Scientist: The target is a Streptomyces metalloprotease, possibly just one domain of it: MRIEIRRTGGFTGIERRAEVDTSGRPDAGDWHTLTEQAVATAPGTPPAGVPDGFRYQITVEDQGRSRTVYCADPRLTDEQRELITRVLKEGA

The starting nanobody, numbered sequentially like the target, is: EVQLVESGGGLVQAGGSLRLFCAASGFTIRRLNMAWLRQAPGKRREWVALIQYGIPDEYADSVKDRFTISRDNAKNTVSLQMNSLKPEDTAIYFCARIGYDTGTLWGQGTQVTVSS

A model of the two together, with the target as the first chain:
Amino acid sequence: MRIEIRRTGGFTGIERRAEVDTSGRPDAGDWHTLTEQAVATAPGTPPAGVPDGFRYQITVEDQGRSRTVYCADPRLTDEQRELITRVLKEGA
Amino acid sequence: EVQLVESGGGLVQAGGSLRLFCAASGFTIRRLNMAWLRQAPGKRREWVALIQYGIPDEYADSVKDRFTISRDNAKNTVSLQMNSLKPEDTAIYFCARIGYDTGTLWGQGTQVTVSS
């Protein structure tokens, strides 16, 4: 499974992008669980957010299927925040 | 009462260093997006540094490698270490809490003046 995060907005104006491939990882199950929890409540269209807040696009590719969901500050669930943080920290 | 109060500004010669502090009251900064911005006379307010929980800090190109943002959760403060200061760094420096429902929370600002 591949997970891509794109962060836009905020004061910086700089898009930040990272991705993780969970294939063959010993922690792949944890990644899959967190990802499903994070995307379960996220809309398929960008929310309004707040003017100085970040907006996030989450793209999940699994078995040739792709889905894209969105979330934004300040209304991130704990699972969305954790997924975003892990991908931006560990991803390439 | 929710507020941010900056301190540590002053007059410094070019090449010098200064450390700014931002004290938060009425809320906890630990997991929040916090930023430093600055406004020079006659210019728009521009961002300087950003700290997000768990993510590498980010800097404007003009200050990269000279400035360091940090967070002290025990003191509930954000700091900006400014090294190798230039006259172009002269500005009022603002601390901000960003990405909140009630909008951006600003401090009053602290003046930094860098003389040649």

Colleague: All structures and outcomes here are computed predictions, not laboratory measurements.

Scientist: The first step is Ile55Pro in CDR2, where the isoleucine rests against target Leu88. What happens?

Colleague: It comes out ahead in the prediction and becomes the current lead. Proline only grazes target Thr85 and Lys89, but binder Tyr53 gains a hydrogen bond to target Tyr56, and packing around target Phe11 rearranges. A stiffer loop may help.

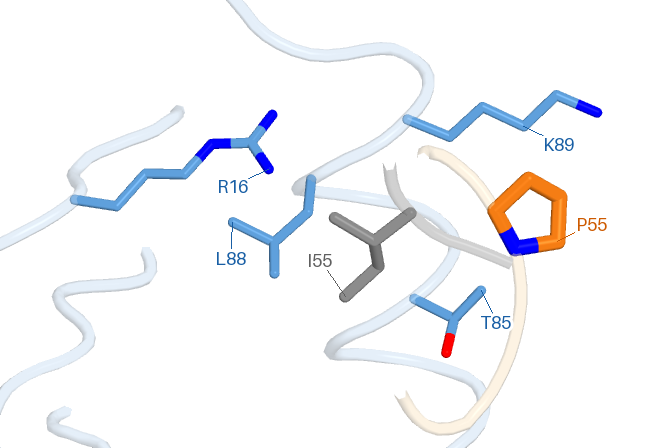
Ile55Pro near target Thr85, Leu88 and Lys89, with the old side chain gray, the new one orange and the target blue. Here and below, any dashes link polar atoms that lie close in one sampled model; only those that persist from model to model count as bonds in the text.

Scientist: What about Arg97Lys/Gly103Phe in CDR3? Both original residues lightly touch target Asp52.

Colleague: The pair is predicted to destabilize the complex greatly, leaving no reliable pose. Phenylalanine may crowd the loop, but either substitution could be responsible.

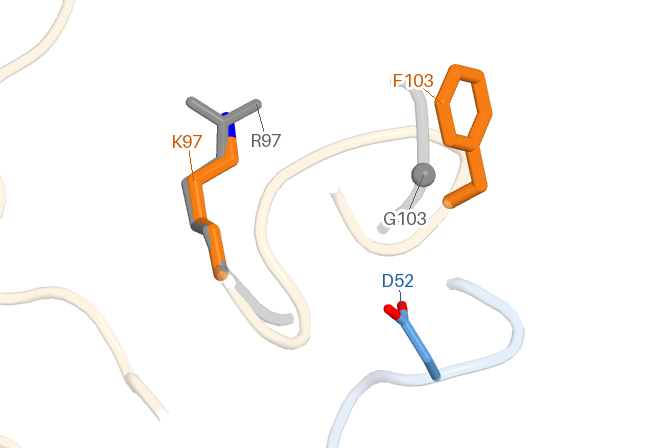
Arg97Lys/Gly103Phe beside target Asp52.

Scientist: And Gly99Ser, where the CDR3 backbone hydrogen-bonds to target Asp52?

Colleague: That is expected to be a much weaker binder, with no dependable placement. Perhaps there is no room for a side chain, or the loop needs backbone angles that favor glycine.

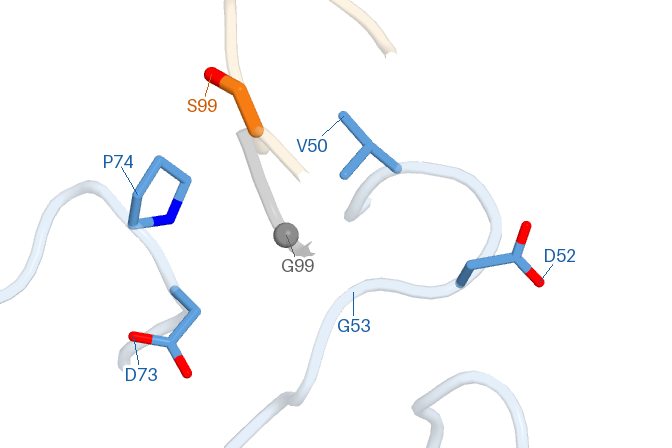
Gly99Ser among target Val50, Asp52, Gly53, Asp73 and Pro74.

Scientist: In CDR1, Arg31 forms a salt bridge with target Asp78. How does Arg31His fare?

Colleague: It comes out about level in the prediction, so the current lead stays. Histidine lies against target Arg81, perhaps offsetting the lost bridge, though binder Gly99's hydrogen bond and some packing on target Phe11 also go.

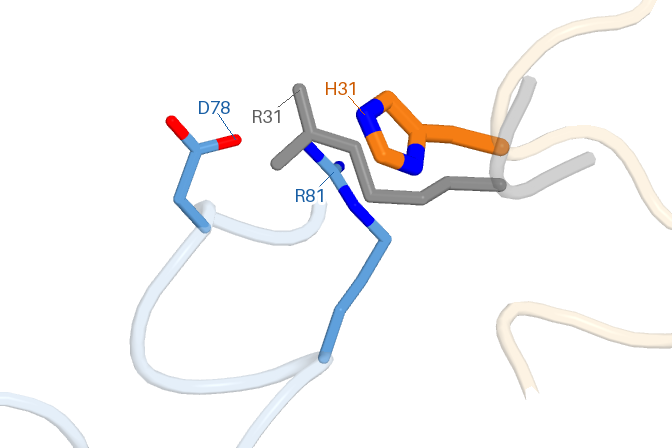
Arg31His with target Asp78 and Arg81.

Scientist: Suppose Gly99, with its backbone bond to target Asp52, turns hydrophobic through Gly99Leu?

Colleague: The prediction puts it far behind, and no convincing pose emerges. Since serine also fares badly, having any side chain seems to be the problem.

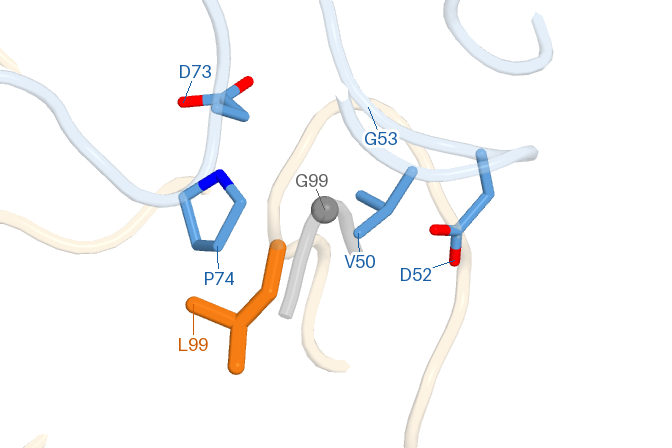
Gly99Leu near target Val50, Asp52 and Asp73.

Scientist: Next door, Ile98 sits against target Phe11. What does Ile98Gln do?

Colleague: It is predicted to stabilize the complex and is carried forward. Glutamine touches target Gly10, Phe11 and Phe54 and hydrogen-bonds to Phe11's backbone. Its amide probably adds a polar anchor that isoleucine cannot offer, although binder Gln52 loses its bond to target Arg7.

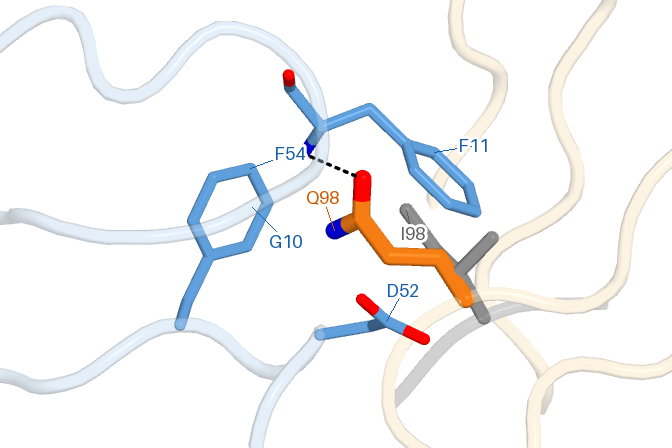
Ile98Gln with target Gly10, Phe11, Asp52 and Phe54.

Scientist: Now Gly54Gln/Gly99Ile. The first glycine, in CDR2, skims target Thr85 and Lys89; the second skims the loops around target Asp52 and Asp73.

Colleague: This variant is expected to be a far weaker binder, and its position on the target is uncertain. Earlier substitutions make position 99 the likely cause, so we learn little about Gln54.

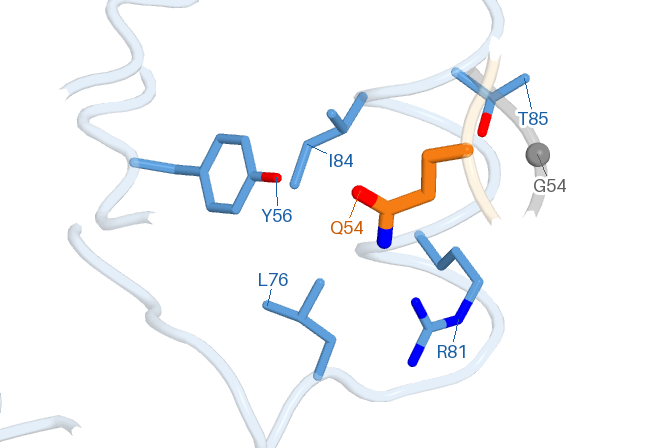
Gly54Gln near target Tyr56, Arg81, Ile84 and Thr85.

Scientist: Asp101 in CDR3 now only brushes target Val50 and Pro51. Does Asp101Gln matter?

Colleague: It comes out ahead in the prediction and becomes the current lead. Glutamine hardly reaches Val50, but binder Gln52 regains its bond to target Arg7, and both it and binder Asn33 settle against target Phe54. Removing negative charge near target Asp52 might help; the local contacts don't explain the gain.

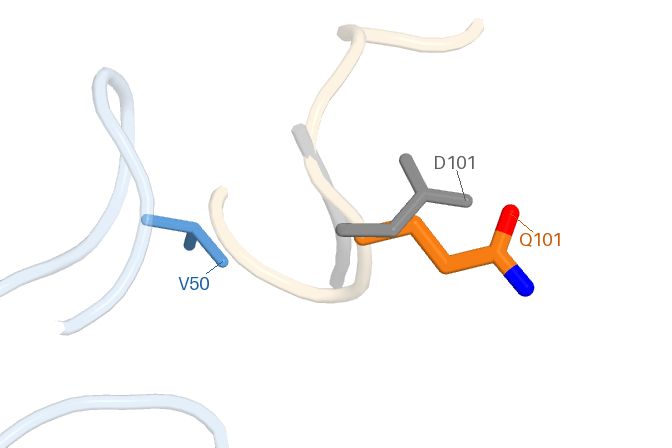
Asp101Gln beside target Val50.

Scientist: Then Gln98Tyr/Tyr100Arg? Gln98 touches target Gly10, Phe11, Asp52 and Phe54 and bonds to Phe11's backbone, while Tyr100 grazes target Val50 and Pro74.

Colleague: Severe destabilization of the complex is predicted, with no trustworthy pose. Losing the glutamine's fit is a plausible cause, but the arginine's effect cannot be separated from it.

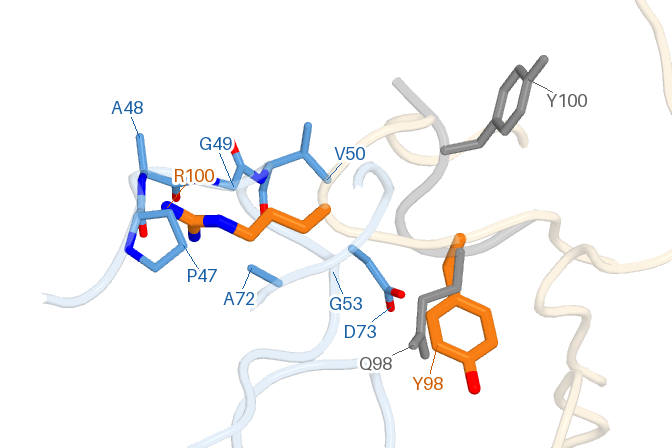
Gln98Tyr/Tyr100Arg near target Val50, Gly53, Ala72 and Asp73.

Scientist: Back in CDR2, what of Gly54Lys/Pro55Ile? The glycine just reaches target Thr85, and the proline now lies against Thr85 and Leu88.

Colleague: The result is expected to be a stronger binder, and both substitutions are kept. The pose shifts. Lys54 forms a salt bridge with target Asp78, lies along target Arg81 and makes a backbone hydrogen bond with target Thr85. Ile55 also meets Arg81, and binder Gly99 pairs backbones with target Pro51, while binder Gln52 loses hydrogen bonds. A better grip on the helix may explain it, but neither substitution earns the credit alone.

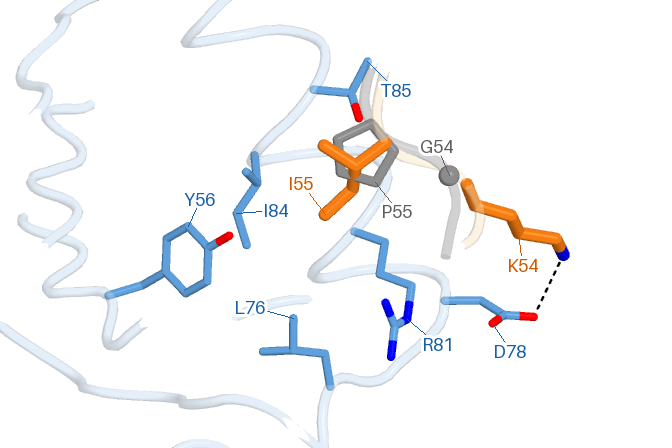
Gly54Lys/Pro55Ile with target Asp78, Arg81, Ile84 and Thr85.

Scientist: How about Ile55His/Glu58Arg, also in CDR2? Ile55 leans on target Arg81, and Glu58 forms salt bridges with target Arg7 and Arg16.

Colleague: It falls far behind in the prediction, without a credible pose. Placing arginine opposite other arginines probably turns attraction into repulsion, though histidine may contribute.

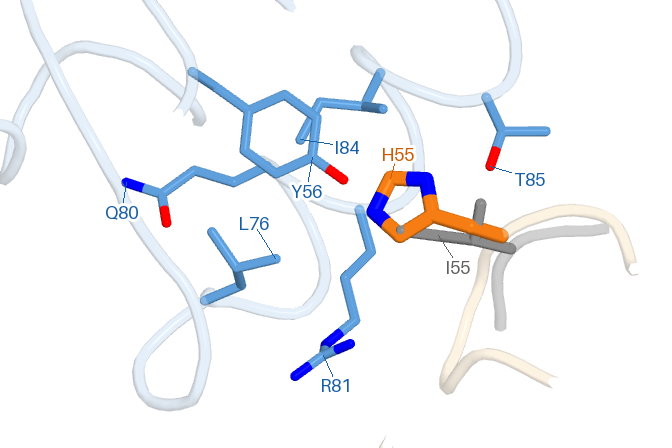
Ile55His near target Tyr56, Arg81, Ile84 and Thr85.

Scientist: Consider Arg97Leu/Thr104Ser in CDR3. Arg97 brushes target Phe11, while Thr104 contacts Phe11 and Asp52, hydrogen-bonding to the latter.

Colleague: Together they are predicted to destabilize the complex sharply. Serine keeps the hydrogen bond and the Phe11 contact, and leucine makes no lasting contact. The pose moves, breaking the links from binder Arg31 to target Asp78 and binder Asn33 to target Asp73. Arg97 may support the loop's shape, but it is never changed alone.

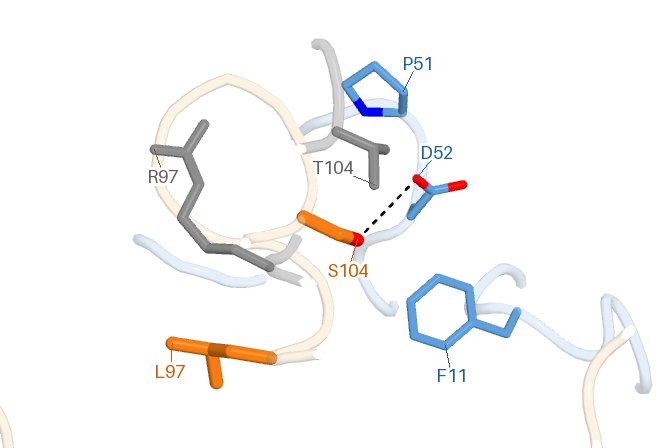
Arg97Leu/Thr104Ser with target Phe11, Pro51 and Asp52.

Scientist: Ala96, at the base of CDR3, touches target Phe11. What does Ala96Phe give?

Colleague: A much weaker binder is expected. The new ring still meets Phe11, but binder Thr104 loses that contact and its bond to target Asp52, and binder Gly99 parts from target Pro51. The added bulk probably displaces the loop.

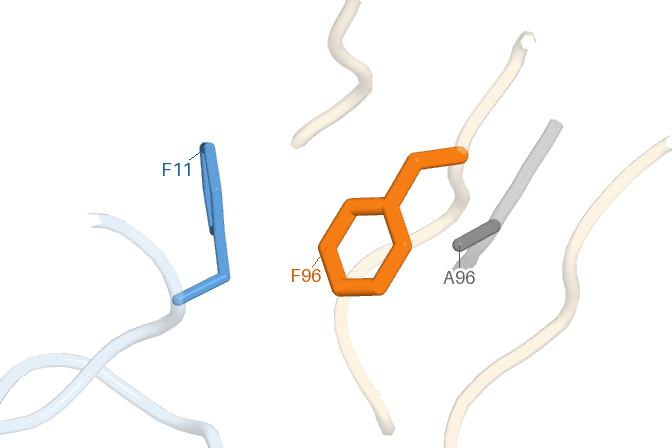
Ala96Phe beside target Phe11.

Scientist: And Arg31Thr/Ala96Leu, changing the residues that bridge to target Asp78 and touch target Phe11?

Colleague: They come out far behind in the prediction. Threonine has no stable contact. Leucine reaches Phe11, but binder Leu37, Trp47 and Thr104 lose contact with it. That again suggests crowding at 96, although the missing salt bridge may also count.

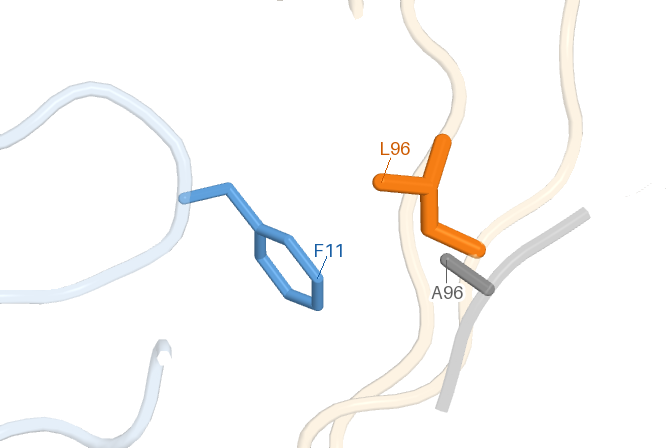
Ala96Leu beside target Phe11.

Scientist: What if Ile55, against target Arg81, shrinks through Ile55Ser?

Colleague: That is predicted to destabilize the complex. Serine hydrogen-bonds to target Thr85, but the binder's Tyr53 and Asn33 lose their bonds to target Arg81 and Asp73. Nonpolar bulk, which proline also supplies, seems to seat this loop better.

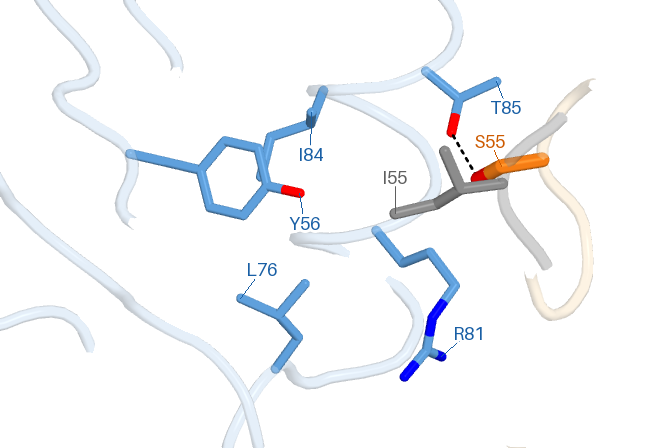
Ile55Ser near target Arg81, Ile84 and Thr85.

Scientist: What does Arg31Asp do, given the arginine's salt bridge to target Asp78?

Colleague: It is expected to be a weaker binder. Aspartate finds no steady partner, and binder Lys54 loses its contacts with target Arg81 and Thr85. Since histidine is tolerated in the earlier pose, repulsion from Asp78 may matter more than losing the bridge.

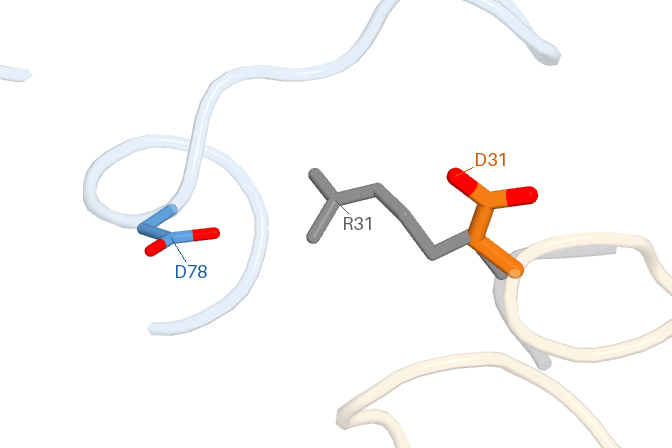
Arg31Asp beside target Asp78.

Scientist: Which design is best overall?

Colleague: The current lead, carrying Gly54Lys/Ile98Gln/Asp101Gln, with position 55 back to isoleucine. It comes out far ahead of the start in the prediction, with a confidently modelled interface: EVQLVESGGGLVQAGGSLRLFCAASGFTIRRLNMAWLRQAPGKRREWVALIQYKIPDEYADSVKDRFTISRDNAKNTVSLQMNSLKPEDTAIYFCARQGYQTGTLWGQGTQVTVSS

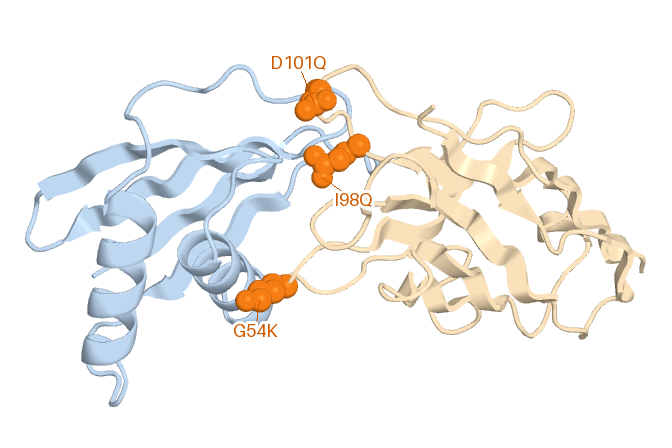
The final complex, with the target pale blue, the binder pale orange and side chains that differ from the start as orange spheres.

Scientist: So what does this target want from a binder?

Colleague: The predictions favor a nonpolar pocket for target Phe11, lined by binder Ala35, Leu37, Trp47, Ala96 and Thr104, with position 96 kept small. Binder Leu50 and Gln52 cover target Phe54.

They also favor complementary charges: binder Arg31 and Lys54 facing target Asp78, and binder Glu58 facing target Arg7 and Arg16. Binder Tyr53, Ile55 and Pro56 rest on the target helix at Arg81 and Thr85, where position 55 prefers nonpolar bulk. Hydrogen bonds link binder Asn33 to target Asp73, binder Thr104 to target Asp52, and binder Gly99 to target Pro51.

Glutamine is favored at 98 and 101, though neither keeps a firm contact in the final pose. The predictions argue against any side chain at 99, bulk at 96, serine at 55 and an acid at 31. Less certainly, because those substitutions come in pairs, they discourage replacing Arg97 or putting a positive charge at 58.